Mutating a minibinder against an AsnC family transcriptional regulator

The starting design was a 93-residue minibinder that lay against its target, an AsnC family transcriptional regulator, mainly through its first helix, its first strand and the loop between them.

Target sequence (possibly a single domain of the protein): MEKVDETDIEIVKELEKNARTSFRKIAEKLDVSEGTVYNRVKRMQENGIIKGFSARSNAMKLGKELEAVIGLRVNGGHLVEVEEKLSEKEPIRCVYDVTGEYDVILIGRFEAITQLNNFIKTVLAMDYVERSSTHIVLNVVKEDFRTF

Starting design: RETAVEIAREIIEFKKELVEEERPKGKNTIDIPAVSEEESAEVIEEYRDEFSGDPDELSVDVEVNGKTYRISLERRRNARGNYYISASVERVR

The predicted pose of the binder on its target:
């Protein structure tokens, strides 16, 4: 795997601040050629360092008014199967295989309590799920998945 | 917008469905947000006749095929002073 250098890291930082920043503007800021920026971004996309570009949206204003953190205890050697099925569900944003009292932590965004209940019903229909604990998020103080 | 009482009804019916299907093994909990102390108290009053217990913690035991399940409602307050109802179901015998 090819190592990233300091210029690559600075390019990623600029794109994480505003992915719509032009390569020319980044090149000027970093005192490199625009061609250098283009080639570095292309290489980082090809090797998976830059996974893509997307808009950051306000889920609340788009009708996803309910966020929940859900813990699951899963019996036996079926954890991977459960995790794979849950990762396919549209409301689920994160599936974490974790240490501690629960085996899986989910973060989901839902339109209303009815959608959350329906999701929990599908979870508990899986034979290997023993316990669940659903925590309604009252306030999002910080939610930031940028590397830098 | 749904009130805490309306939400509680949906959740309690869902937990009764889980019991009828004999699904619960361990504890399964969901919290019902309330916008005020009064709204949280309304949830407790809605279930006081069907459930039993102290003013802030109600439960009912349901028998299915020789198994006993407990459905519970607990009125709680977090560190910021927000009231909510913790609704749970578990097999107790």
């Amino acid at each position: 795997m090819e190592k990233v250098d300091e210029t690559d890291i600075e390019i990623v930082k600029e794109l994480e601040k505003n992915a719509r920043t032009s390569f020319r503007k980044i090149a000027e800021k970093l005192d490199v050629s625009e061609g250098t920026v283009y080639n570095r971004v292309k290489r980082m996309q090809e090797n998976g360092i830059i996974k893509g570009f997307s808009a950051r949206s306000n889920a609340m204003k788009l009708g996803k008014e309910l966020e929940a953190v859900i813990g699951l205890r899963v019996n036996g050697g079926h954890l991977v199967e459960v995790e794979e099925k849950l990762s396919e569900k549209e409301p689920i944003r994160c599936v974490y295989d974790v240490t501690g009292e629960y085996d899986v932590i989910l973060i989901g965004r839902f339109e209303a309590i009815t959608q959350l209940n329906n999701f929990i019903k599908t979870v508990l229909a899986m034979d290997y799920v023993e316990r669940s604990s659903t925590h309604i998020v009252l306030n999002v103080v910080k939610e930031d998945f940028r590397t830098f | 917008r749904e009130t805490a009482v309306e939400i509680a009804r949906e959740i309690i019916e869902f937990k009764k469905e889980l019991v009828e299907e004999e699904r619960p093994k361990g504890k399964n909990t969901i919290d019902i947000p309330a916008v005020s102390e009064e709204e949280s108290a309304e949830v407790i009053e809605e279930y006081r006749d069907e459930f039993s217990g102290d003013p802030d913690e109600l439960s009912v035991d349901v028998e299915v095929n020789g198994k006993t399940y407990r459905i519970s409602l607990e009125r709680r307050r977090n560190a910021r002073g927000n009231y909510y109802i913790s609704a749970s179901v578990e097999r107790v015998r």

All structures and binding effects described here came from computation, not from experiments.

The binder's helix rested on a helical part of the target. Binder I7 and I11 met target I113, E10 hydrogen bonded to target T114, F14 lay against target I120 and K121, E17 formed a salt bridge with that lysine, and L18 touched target L124. In the loop, binder R23 and K25 reached target D127. Binder G26, K27 and T29 then paired backbone to backbone with target E130, S132 and T134, as neighbouring strands do in a sheet. Each variant below was compared with its parent sequence, the best design up to that point.

1. The first mutation was N28A, in the binder's first strand. The asparagine had rested on target L124 and hydrogen bonded to both the backbone and side chain of target S132. The change was predicted to be neutral. Alanine only grazed those residues, while binder E10 gained contact with target I113 and binder E21 formed a salt bridge with target K121. These gains may have offset the losses. The parent sequence stayed unchanged.

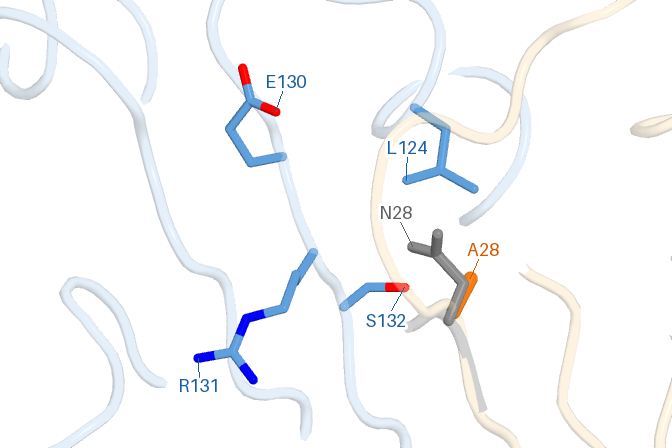
N28A with target L124, E130, R131 and S132, showing the old side chain in gray, the new one in orange and target residues in blue. Throughout, dashed lines are the polar contacts of just the one model drawn; the text goes by what most predictions agree on, which may be fewer bonds.

2. N28D replaced the same asparagine, beside target L124 and S132, with its charged counterpart. Predicted binding was stronger, and this variant became the parent sequence. Aspartate kept the L124 contact and a hydrogen bond to S132. The gains at binder E10 and E21 reappeared, joined by a salt bridge from binder K25 to target D127. Unlike alanine, aspartate may have allowed those gains while preserving most of the local fit.

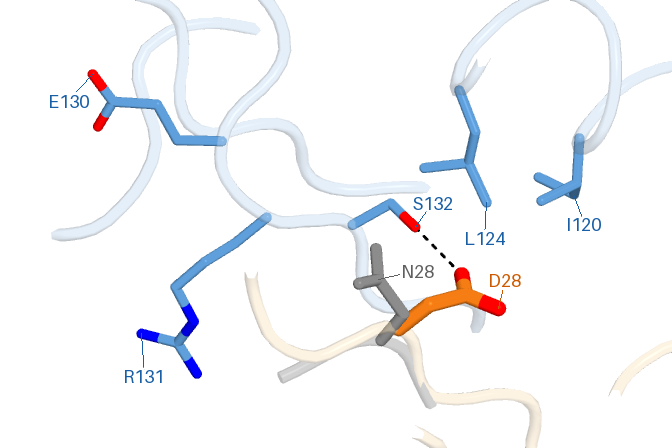
N28D among target I120, L124, E130, R131 and S132.

3. Near the binder's N terminus, E2L changed a glutamate that only brushed target I113. It was expected neither to help nor to hurt, and was not kept. Leucine made equally scant contact, probably too little for its hydrophobicity to matter. A salt bridge appeared between binder R1 and target E65 without evident benefit.

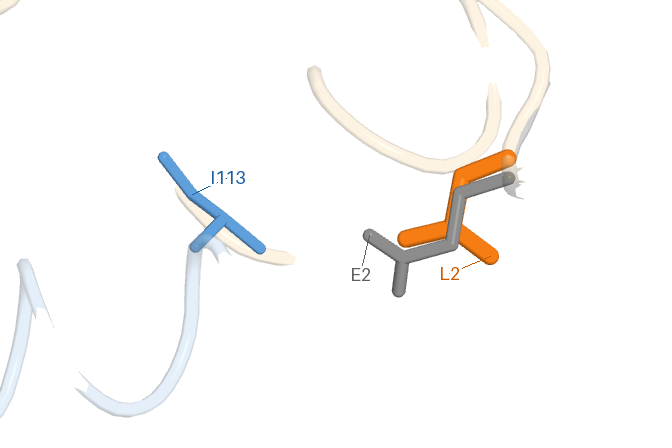
E2L near target I113.

4. E21P put proline in the binder's first helix, replacing a glutamate that formed a salt bridge with target K121. The variant was expected to be a much weaker binder and was discarded. It could not be placed reliably on the target, leaving no contacts to interpret. Proline lacks a backbone NH and restricts backbone angles, so it may have distorted the helix leading into the binding loop.

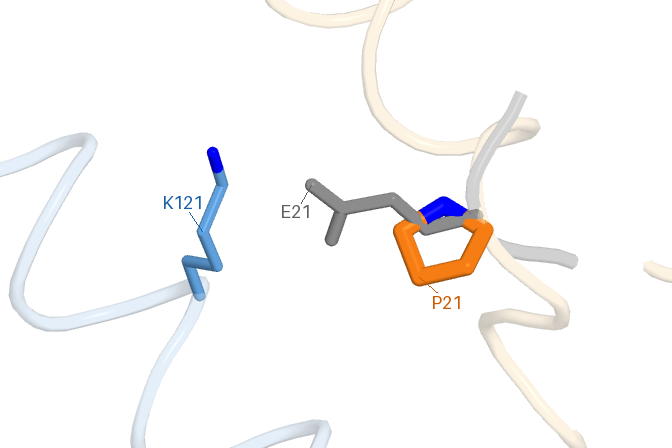
E21P with target K121.

5. In the binder's fifth strand, N82M replaced an asparagine lying against target L138. Predicted binding was weaker, so asparagine stayed. Methionine still touched L138, but binder K25 lost its salt bridge to target D127. A hydrophobic side chain would ordinarily suit a leucine neighbour, and the local contacts did not explain the result.

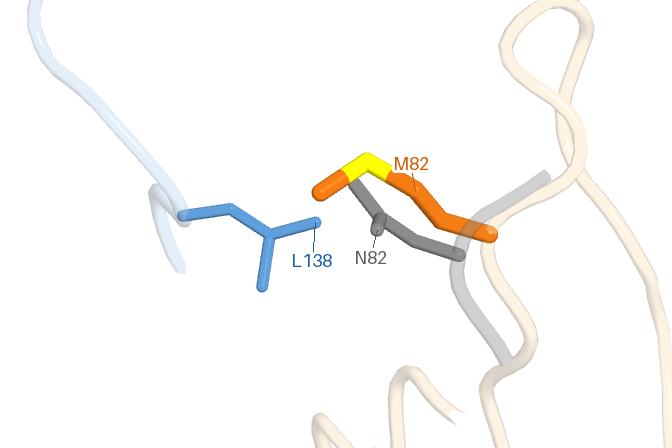
N82M beside target L138.

6. T29S and I30N came together in the first strand. Binder T29 had paired through its backbone with target S132 and T134, and I30 had leaned on T134. The pair was predicted to be strongly deleterious and was dropped. Serine kept the pairing and added a hydrogen bond to target S133, but asparagine hardly reached target N117 and T134, and the salt bridge from binder K25 disappeared. Loss of hydrophobic packing at position 30 was a plausible cause, although neither mutation was tested alone.

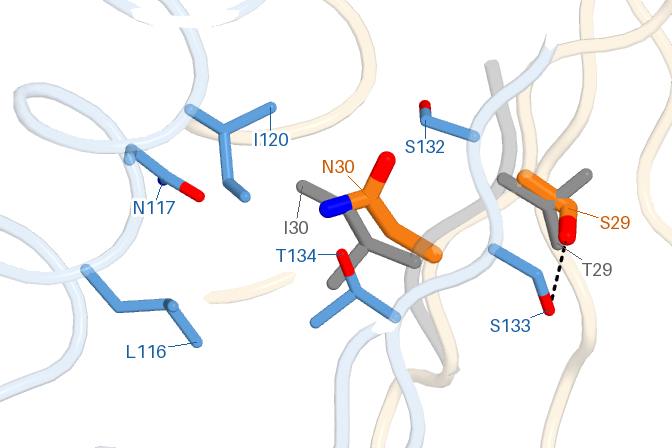
T29S and I30N with target L116, N117, I120, S132, S133 and T134.

7. Another variant combined I30Y and P33Q, changing residues that touched target T134 and I136, respectively. Predicted binding was far weaker, and neither was retained. Tyrosine contacted target L116, I120 and T134 and hydrogen bonded to N117, whereas glutamine scarcely met I136. Among other shifts, binder E10 lost its hydrogen bond to target T114. The ring may have crowded the interface, or the proline may have been missed; the extra contacts did not amount to a better fit.

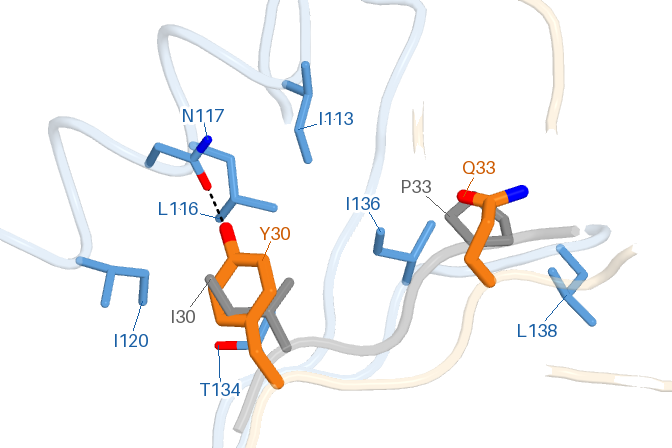
I30Y and P33Q with target I113, L116, N117, I120, T134, I136 and L138.

8. D31T changed a strand aspartate that paired with the backbone of target T134 and hydrogen bonded to target H135. The mutation was expected to hurt and was left out. Threonine kept the pairing but lost the histidine bond, for which a carboxylate was probably the better partner. Binder K25 also lost its salt bridge, and binder N82 its contact with target L138.

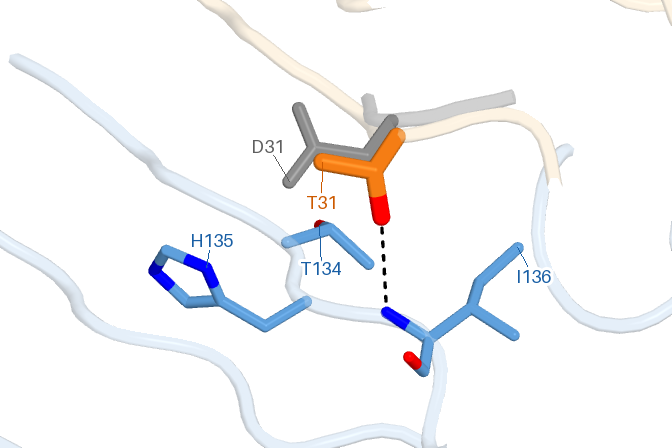
D31T alongside target T134, H135 and I136.

9. E2D shortened the N-terminal loop glutamate that grazed target I113. Predicted binding was essentially unchanged, and the parent sequence stood. Aspartate had no consistent contact with the target, again suggesting that this position lay outside the working interface.

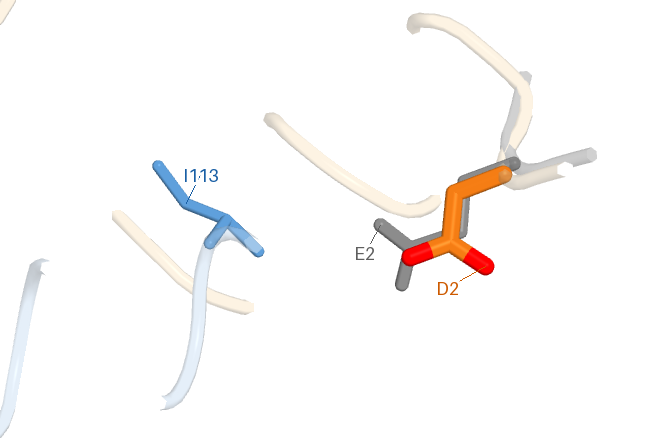
E2D near target I113.

10. P33W placed a large aromatic residue in the first strand, where proline had rested on target I136. This variant was expected to be a far weaker binder and was set aside. Tryptophan reached both I136 and L138 of the target, but binder N82 lost its hold on L138 and binder K25 its salt bridge. As with the earlier variant containing glutamine here, losing proline's compact, rigid shape may have been costly.

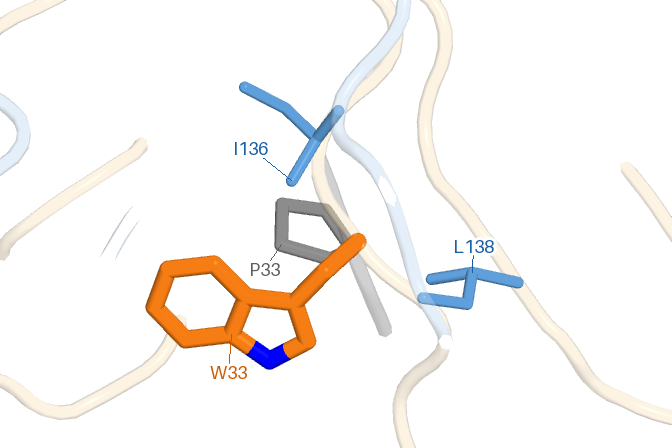
P33W with target I136 and L138.

11. E17W and G26M altered the helix and loop together. Binder E17 had formed a salt bridge with target K121, and G26 a backbone hydrogen bond with target E130. The combination was predicted to be highly deleterious and was not carried forward. Methionine preserved the backbone bond and tryptophan lay against K121, but the lysine lost its salt bridges to both binder E17 and E21. Either the lost charge pairing or a loop conformation that needed glycine could have accounted for the drop.

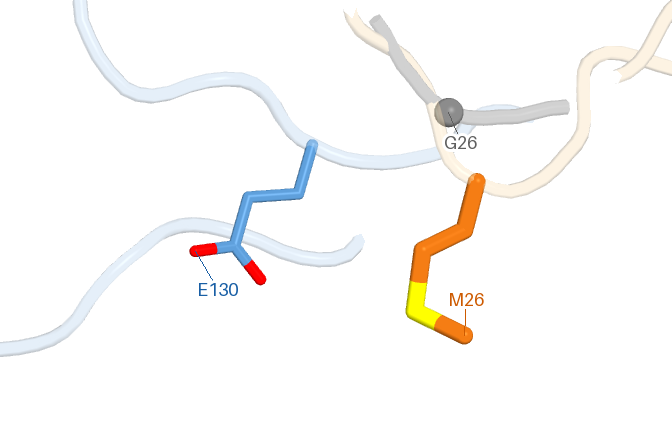
G26M beside target E130.

12. R23L changed a loop arginine that, in the current parent sequence, lay against target K121. The mutation was predicted to be beneficial and joined N28D in the parent sequence. Leucine contacted both K121 and A125 of the target, and binder L18 also reached K121. Binder K25 exchanged its salt bridge for hydrogen bonds to the backbone of target L124 and M126, while binder N82 left target L138. Leucine probably suited the nonpolar surface of the alanine and the lysine's stem, and it removed a positive charge next to that lysine.

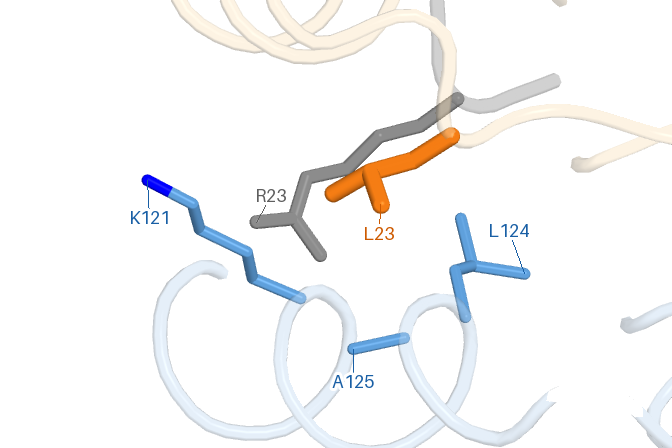
R23L with target K121, L124 and A125.

13. E21S removed a helix glutamate that formed a salt bridge with target K121. Predicted binding stayed about the same, and glutamate was retained. Serine barely reached the lysine, so this salt bridge appeared dispensable, perhaps because binder E17 still supplied one. That suggested the earlier E21P result owed more to proline than to the lost charge.

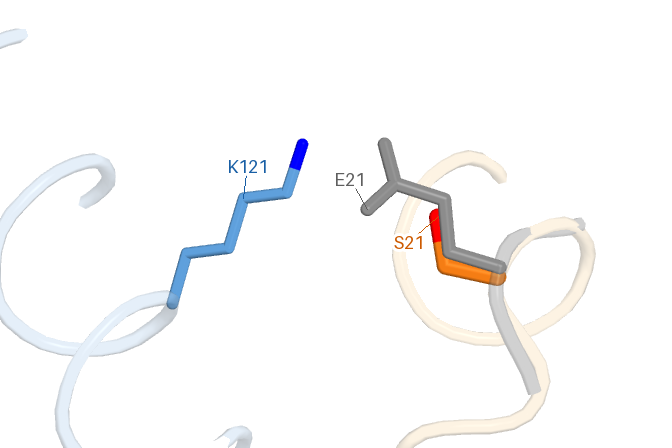
E21S near target K121.

14. Earlier in the helix, E10T replaced a glutamate that touched target I113 and hydrogen bonded to target T114. It was predicted to be neutral and was not adopted. Threonine kept the I113 contact without the hydrogen bond, implying that the bond contributed little.

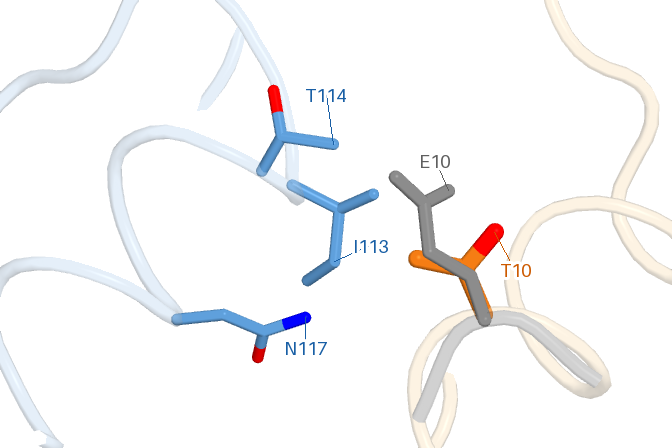
E10T with target I113, T114 and N117.

15. E10Y swapped the same glutamate, next to target I113 and T114, for an aromatic residue. This variant was expected to be a weaker binder, so the parent sequence held. Tyrosine lay against both residues without hydrogen bonding. Since threonine had lost that bond harmlessly, the ring's bulk was the likelier problem.

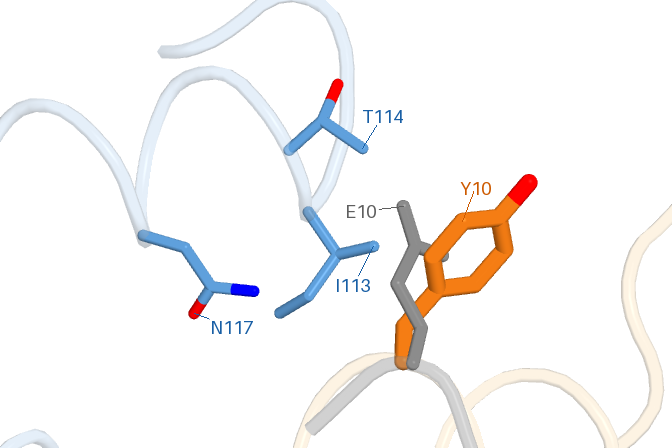
E10Y with target I113, T114 and N117.

16. K27E and I32F were made together in the first strand. Binder K27 had paired with the backbone of target S132, while I32 had no consistent target contact. Predicted binding was stronger, and both entered the parent sequence. Glutamate kept the pairing and phenylalanine just brushed target I136. Binder D31 gained a backbone hydrogen bond with I136, and binder E10 settled against target T114. The longer strand pairing may have helped, as may a negative charge near target R131, though no salt bridge to it was seen. Neither mutation could be credited alone.

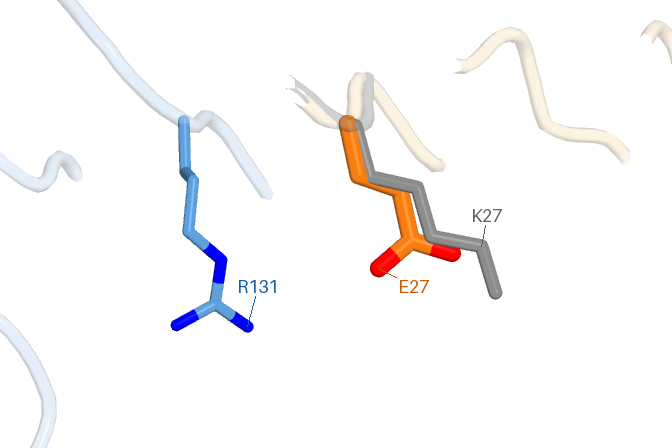
K27E near target R131.

17. I11Y enlarged a helix residue that sat against target I113. The mutation was predicted to be deleterious and was rejected. Tyrosine spread over target I113, L116 and N117, but neighbouring binder E10 lost both its packing and its hydrogen bond with target T114. The ring may have nudged the helix out of its preferred seat.

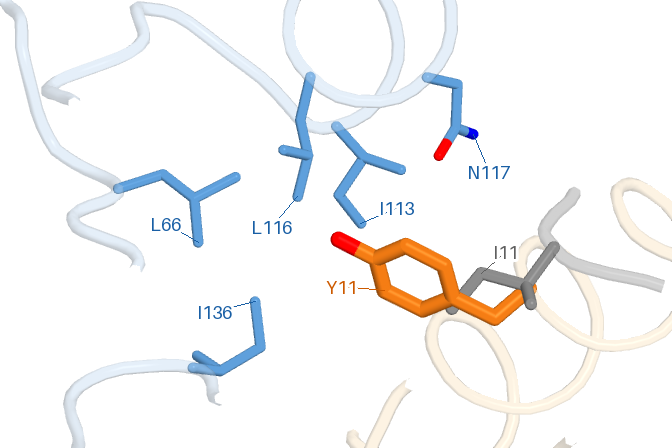
I11Y among target L66, I113, L116, N117 and I136.

18. E2L was tried on the updated parent sequence, where the glutamate still only skimmed target I113. It was expected to make no real difference and was not kept. Leucine found no lasting contact, consistent with a peripheral position, and binder E10 lost its packing on target T114 at no apparent cost.

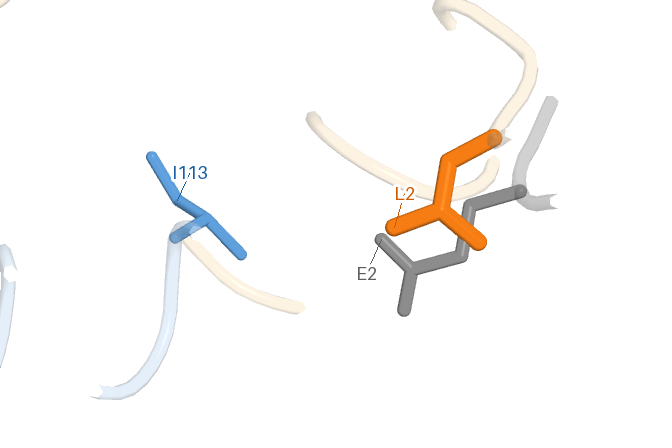
E2L shown with target I113.

The best design overall was variant 16, carrying R23L, K27E, N28D and I32F. Its predicted binding was far stronger than that of the starting design, and its interface was modelled with confidence.

Final design: RETAVEIAREIIEFKKELVEEELPKGEDTIDFPAVSEEESAEVIEEYRDEFSGDPDELSVDVEVNGKTYRISLERRRNARGNYYISASVERVR

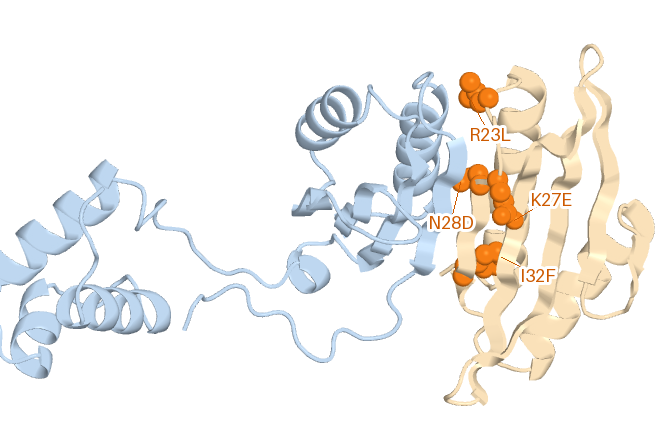
The final complex, with the target in pale blue, the binder in pale orange and side chains that differ from the start as orange spheres.

For this target, the predictions favored a binder that paired a strand along target E130 to I136 and laid a helix across target I113 to A125. Along the strand, they favored aspartate at binder position 28 for target L124 and S132, aspartate over threonine at 31, and proline at 33 against target I136 and L138. Glutamate at 27 and phenylalanine at 32 were favored as a pair. Support for keeping binder G26, T29 and the hydrophobic I30 came only from double mutants.

On the helix and loop, the favored design surrounded target K121 with nonpolar binder residues F14, L18 and L23 and offered it an acidic partner in E17, although that glutamate was never changed alone. Isoleucine at binder position 11 suited target I113. Binder position 2 mattered little, while 10 tolerated threonine and 21 serine. The predictions argued against proline at binder position 21, methionine at 82 and large aromatic residues at 10, 11 and 33, even where the bigger side chain touched more of the target.